# Designing a minibinder against a HIRAN domain protein

The target was a HIRAN domain-containing protein from Piscirickettsiaceae, and the binder was a 92-residue minibinder.

Target sequence: MRNGRMTFTQKINAFFQRFTSLFQPKPWHWILPIKGHFYYDAELAEAAGWLVIGQELRLSPESDNPYDSQAIQIYLPLAQGNPPALIGYIPYTHSRALTWLLNETHLTAPMTIKLFNGYRQYQRLHLFILIQTHLNLWQRLRLSLLKRPKHRSKNR

Starting binder: SRAERRYERMAAELDRLADSSTSEPGKEFYRRAREVRDRRVEELGPAGVFADKSSLVEFLREVRASAPKTDAARALLREFSARLLAVFDAVQ

In silico complex, binder last:
């Protein structure tokens, strides 16, 4: 009789499939504002036409930064033998979590890092970075726990 | 002075690119870039045109503003800017 009842074996398999799906890596991304005190290099990249949506970017931890030992620089690779252009930093709120992610050895997909968008408002350049990979539940939980609160009490 | 040497090297590179260009979009792009250079020489003097990275940024912005709004001109700007930056950094 096959009118909708599951066998014992089918019930056990369905349970294991639900249980294991919780640990499967799933697509994950962050879109973050690029923070910076190096407006010259970002302004040069903008003036040169090098800032193209989808352009690959490179992250470089700056462990000797006196203001944030977990600071992460964002570089734009350049052609013609030029050194890469520093276009800004990962936000303080995310840089500790992202430092951990950059050292994670159990990623099932390569990390993709691209320029997501950019615009100019009130003479100020606003740039956004896209960071993509696949993360399981534990990795996503770890990232959430490693985020930091904003430095609003340091406004001056 | 370093600023004068930088101007001489940068201006020579622009002239070289203009003289070696064989496409119509390239010829037009570099013609306008040379006009921008010449205008800025009149405004700032040769030593001022490429004195620092801020001056280079302003030069490239004016070249972009003068250039046609085409994919060819945007590609030329990207290549031109990379070549100019390499010359800018090489001058001591």

The target's site comprised helical residues Y40, D41, E43, L44 and E46 to A48, loop residues G49, W50, L78 and G81 to P84, and strand residues A85 and R120. The binder faced it with helices 3 and 4. All structures and binding outcomes here were computed, and none was measured in an experiment.

Substitutions always refer to the binder, and each trial was built on and compared with the current lead, initially the starting design.

## Trial 1: L85->F

The L85->F mutant looked like a large step backward in predicted binding. On helix 4, leucine had rested against the target's L44, W50 and N82. Phenylalanine left no reliable pose, perhaps because its rigid ring fitted poorly in these surroundings.

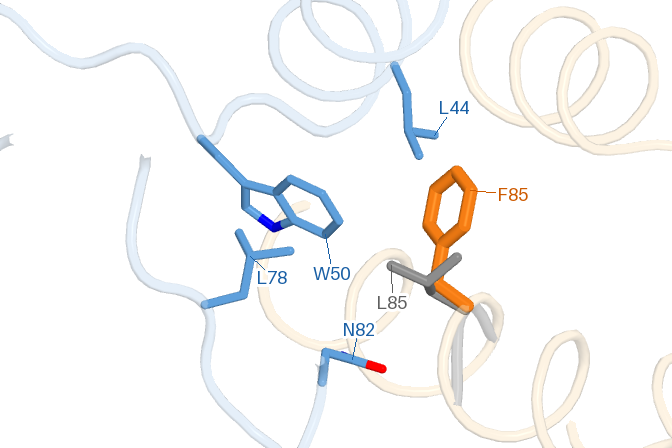
L85->F overlaid on the earlier pose near target L44, W50, L78 and N82, with the old side chain gray, the new one orange and target residues blue. Throughout, dashed lines are the polar contacts of just the one model drawn; the text counts only contacts that most of the models share.

## Trial 2: V57->F

The outcome of V57->F for predicted engagement of the target was a heavy loss. This helix 3 valine had lain against target L44, and the variant could not be placed with confidence. A ring was probably too bulky between the helices.

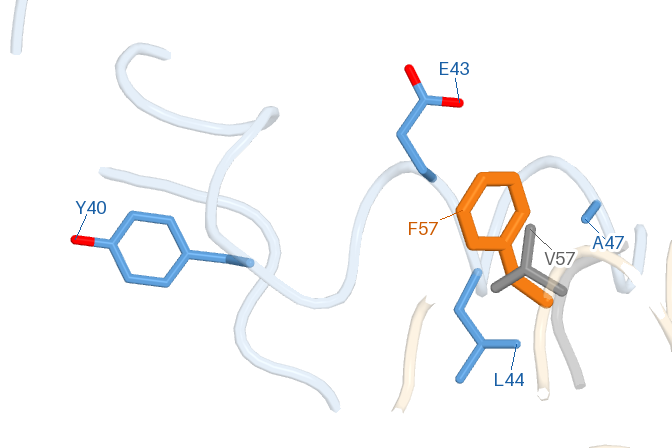
V57->F with target Y40, E43, L44 and A47.

## Trial 3: A86->R

In the modelled complex, the A86->R variant bound more favorably than the current lead. Alanine, on helix 4, had only grazed target Q80 and N82, whereas arginine settled against target G81 and N82. Its length apparently brought this loop within reach, and the substitution was carried forward.

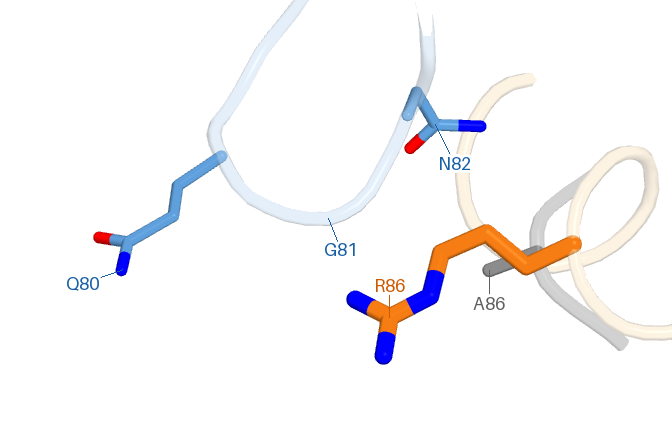
A86->R with target Q80, G81 and N82.

## Trial 4: K53->L

Adding K53->L was predicted to make binding much weaker. The helix 3 lysine had formed a salt bridge with target D41, which uncharged leucine cannot do. No dependable pose remained, suggesting that this charge pair helped position the binder.

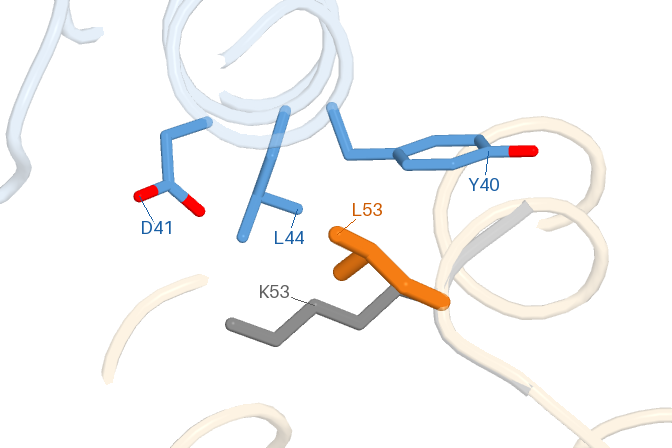
K53->L overlaid on the earlier pose near target Y40, D41 and L44.

## Trial 5: S81->L

Against the current lead, the S81->L variant lost badly on predicted affinity. The small helix 4 serine had nestled against target A48 and W50. With leucine the placement became uncertain, probably because that hydrophobic surface lay too close to admit a larger side chain.

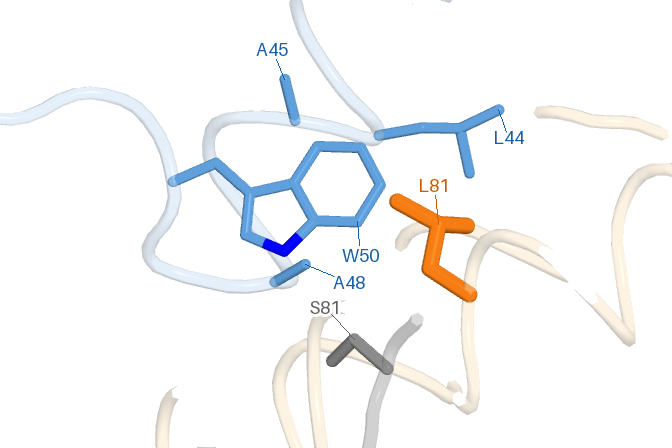
S81->L with target L44, A45, A48 and W50.

## Trial 6: V57->M and R78->V

With V57->M and R78->V together, computed binding was far weaker than that of the current lead. Valine 57 had contacted target E43 and L44. Arginine 78, on helix 4, had lain against target G49 and W50, with a backbone hydrogen bond to W50. No credible pose emerged, and either substitution could have been responsible.

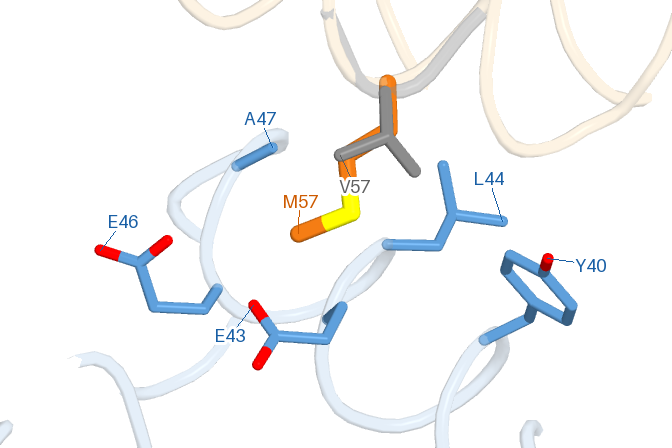
V57->M overlaid on the earlier pose near target Y40, E43, L44, E46 and A47.

## Trial 7: S81->G and L85->R

The S81->G and L85->R double mutant looked like an improvement in predicted binding. Glycine only brushed target A48 and W50. Arginine kept leucine's contacts with target L44 and W50, reached target A85, formed a salt bridge with D41 and hydrogen-bonded to the backbone of P83 and P84. Such a site suits arginine's hydrocarbon stem and charged tip.

Elsewhere, binder R64 gained a hydrogen bond to the target A47 backbone, binder L60 lost its packing against A47, and binder A82 lost its backbone hydrogen bond to target N82. This trial could not divide the credit, and both substitutions entered the current lead.

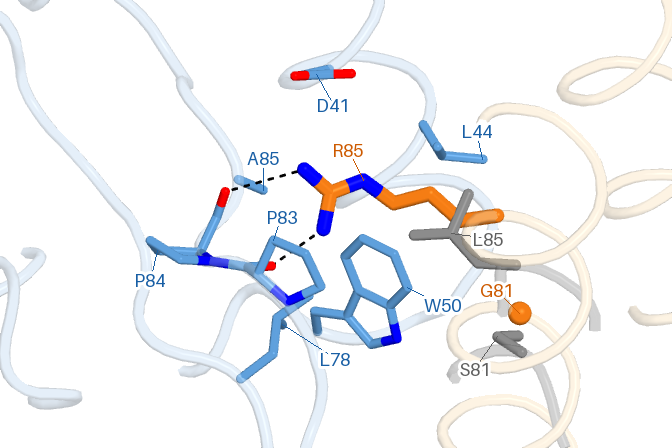
L85->R and S81->G with target D41, L44, W50, P83, P84 and A85.

## Trial 8: R78->L

The outcome of R78->L for modelled engagement was a loss. Leucine preserved both the packing against target G49 and W50 and the backbone hydrogen bond to W50, so the contacts did not explain the decline.

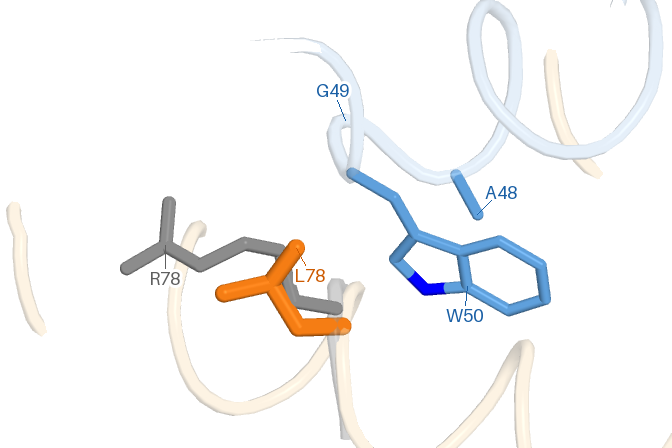
R78->L with target A48, G49 and W50.

## Trial 9: R86->L

In the computed complex, the R86->L variant bound about as favorably as the current lead. By now arginine hydrogen-bonded to target N82 and lay against N82 and P83. Leucine kept only the P83 contact, suggesting that nonpolar packing could suffice here. The current lead retained arginine.

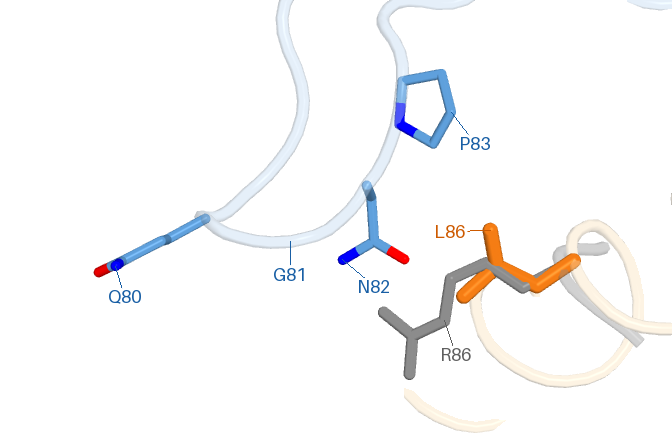
R86->L with target Q80, G81, N82 and P83.

## Trial 10: G81->A and R85->F

Adding G81->A and R85->F was expected to weaken binding. Alanine made fuller contact with target A48 and W50 than glycine had. Phenylalanine still met target L44 and W50 but gave up the D41 salt bridge, the backbone hydrogen bonds and the contact with target A85. Those losses offered a plausible cause, although alanine's effect was not isolated.

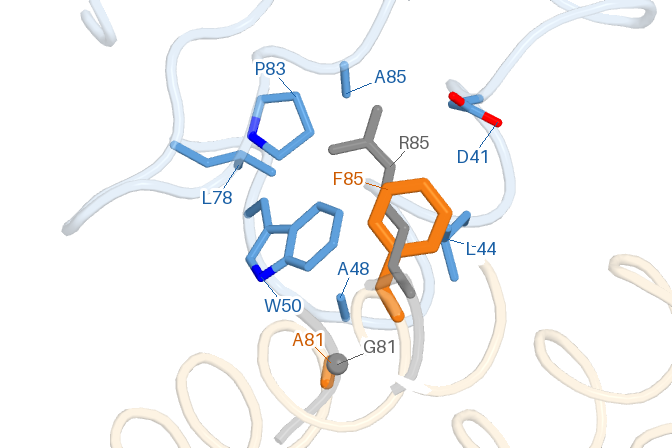
R85->F and G81->A with target D41, L44, A48, W50, P83 and A85.

## Trial 11: R61->K

Against the current lead, the R61->K variant roughly tied on predicted affinity. The helix 3 arginine had formed salt bridges with target E43 and E46 and touched A47. Lysine lost these contacts while remaining near the like-charged target R120, and binder R64 lost its hydrogen bond to the A47 backbone. The salt bridges thus seemed dispensable, at least with a positive charge still present. Arginine stayed.

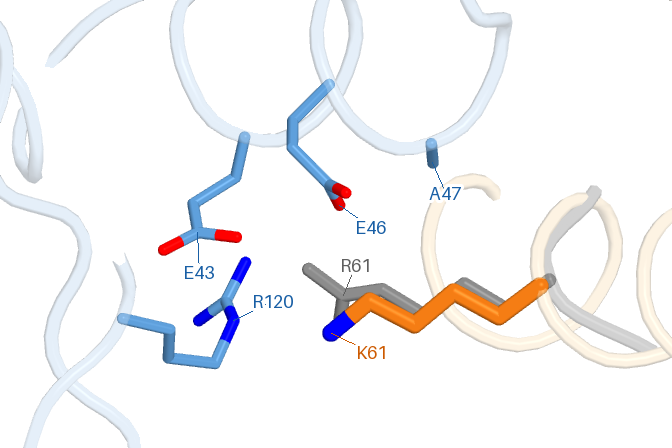
R61->K with target E43, E46, A47 and R120.

## Trial 12: R64->W and R85->E

With R64->W and R85->E, predicted binding was far weaker than that of the current lead, and no trustworthy pose was found. Arginine 64, on helix 3, had paired with target E46 and hydrogen-bonded to the E46 and A47 backbone. Tryptophan removed that charge, while glutamate 85 would have repelled target D41. Either could have done the damage.

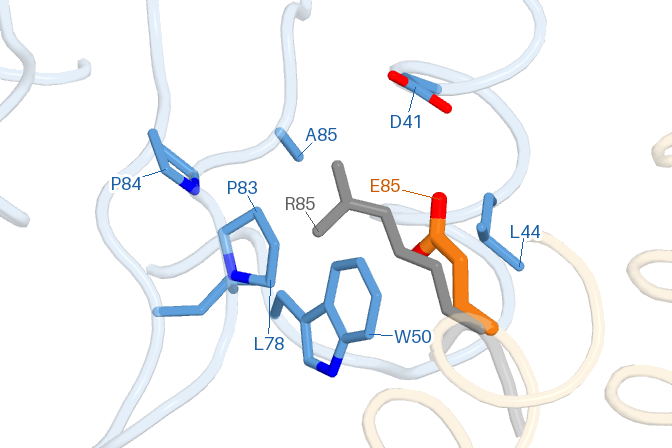
R85->E overlaid on the earlier pose near target D41, L44, W50, P83, P84 and A85.

## Trial 13: R85->L

The R85->L mutant looked like a step backward in modelled binding. Leucine retained the contacts with target L44 and W50, but not those with D41, P83, P84 or A85. Because binder G81 stayed in place, this isolated arginine's advantage over leucine, which probably came from its polar tip.

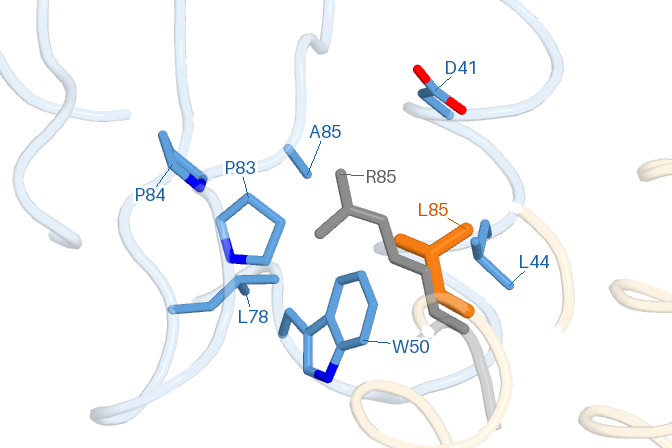
R85->L with target D41, L44, W50, P83, P84 and A85.

## Trial 14: K53->W and R61->M

The outcome of K53->W with R61->M for predicted engagement was a severe loss. Lysine 53 had lain against target Y40 and paired with D41, while arginine 61 had paired with target E43 and E46. Without these positive charges facing the acidic helix, no convincing pose remained. This echoed K53->L, though the two effects could not be separated.

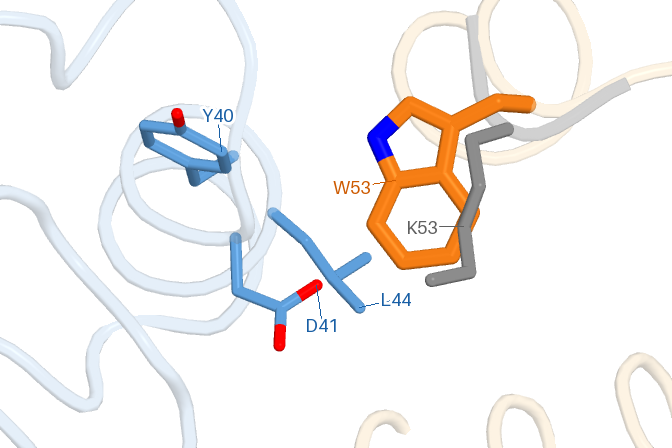
K53->W with target Y40, D41 and L44.

## Trial 15: L77->W

In the modelled complex, the L77->W variant bound far less favorably than the current lead. The helix 4 leucine had rested on target A48. The variant had no well-defined pose, likely because tryptophan's large ring could not fit so close to the target helix.

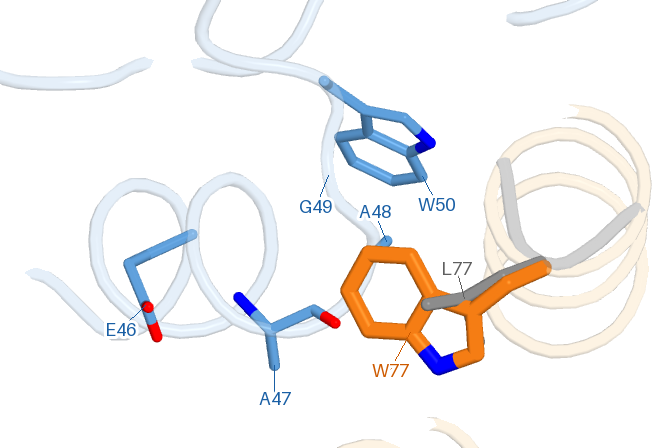
L77->W overlaid on the earlier pose near target E46, A47, A48, G49 and W50.

## Trial 16: L60->Y

Adding L60->Y was predicted to make binding much weaker. The helix 3 leucine had only skimmed target L44, A47 and A48, and tyrosine packed against them all. However, binder R85 lost its hydrogen bond to the target P84 backbone and its contact with target A85. The added bulk may have disturbed a more valuable interaction.

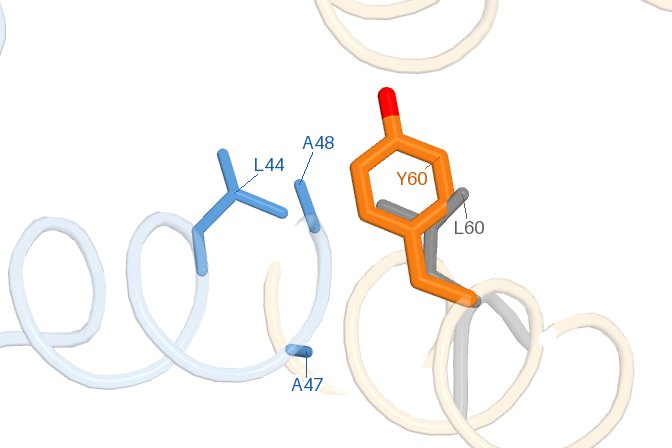
L60->Y with target L44, A47 and A48.

## Trial 17: L56->T and R85->M

Against the current lead, the variant with L56->T and R85->M lost heavily on predicted affinity. Leucine 56, on helix 3, had touched target L44, whereas the smaller, more polar threonine made no stable contact. Methionine kept only the L44 contact from arginine's network, and the binder shifted on the target. Both substitutions may have contributed.

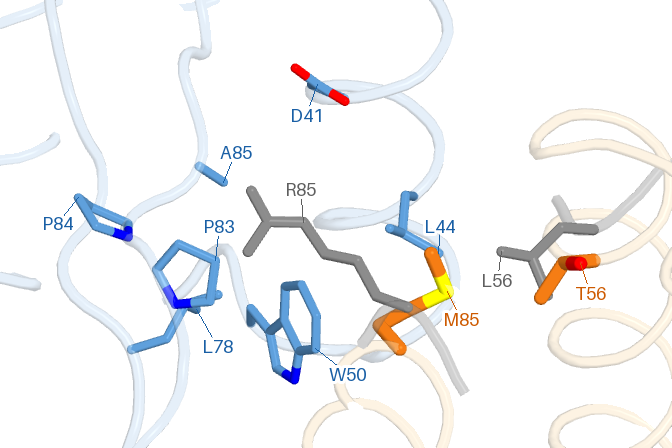
R85->M and L56->T with target D41, L44, W50, P83, P84 and A85.

## Trial 18: R86->E

With R86->E, computed binding was weaker than that of the current lead. Glutamate lost the hydrogen bond to target N82 and the packing against P83, and scarcely reached N82. Since leucine had been tolerated without that hydrogen bond, the lost packing or the negative charge was the likelier cause.

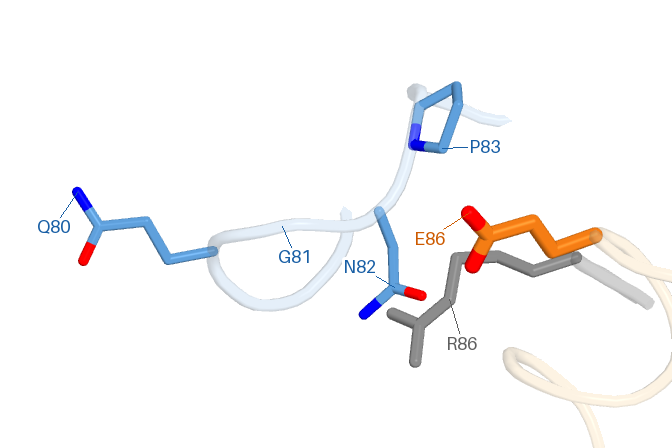
R86->E with target Q80, G81, N82 and P83.

## What this target wants from a binder

The best design came from trial 7 and carried S81->G, L85->R and A86->R. Its predicted binding was far better than the starting design's, with a confidently modelled interface.

Final binder: SRAERRYERMAAELDRLADSSTSEPGKEFYRRAREVRDRRVEELGPAGVFADKSSLVEFLREVRASAPKTDAARALLREFGARLRRVFDAVQ

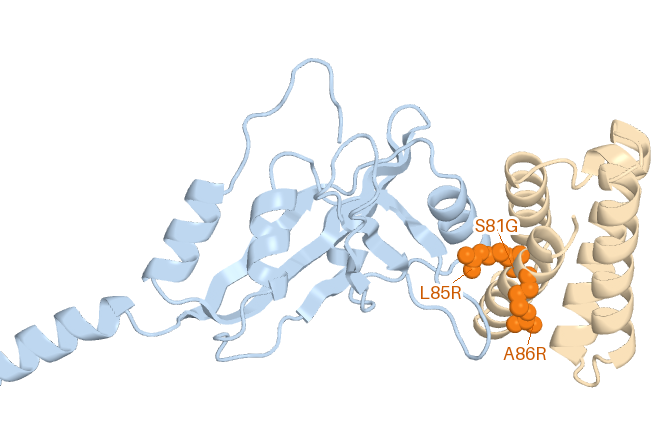
The final complex, with the target pale blue, the binder pale orange and side chains that differ from the start as orange spheres.

The predictions favored positive charges facing the target's acidic helix. Binder R85 lay across target L44 and W50 while reaching D41 and the backbone of P83 and P84, and binder K53 also paired with D41. Binder R64 engaged target E46, although it was never changed alone. Position 61 accepted arginine or lysine. Beside the target's loops, arginine outperformed leucine at binder position 78, while either served at 86.

Between these polar contacts, the predictions favored modest hydrophobic side chains, with binder L56, V57, L60 and L77 facing target L44, A47 and A48, and a very small residue at binder position 81. They argued against aromatic rings at 57, 60 and 77, leucine at 53 or 81, glutamate at 86, and trading arginine 85 for a purely hydrophobic side chain.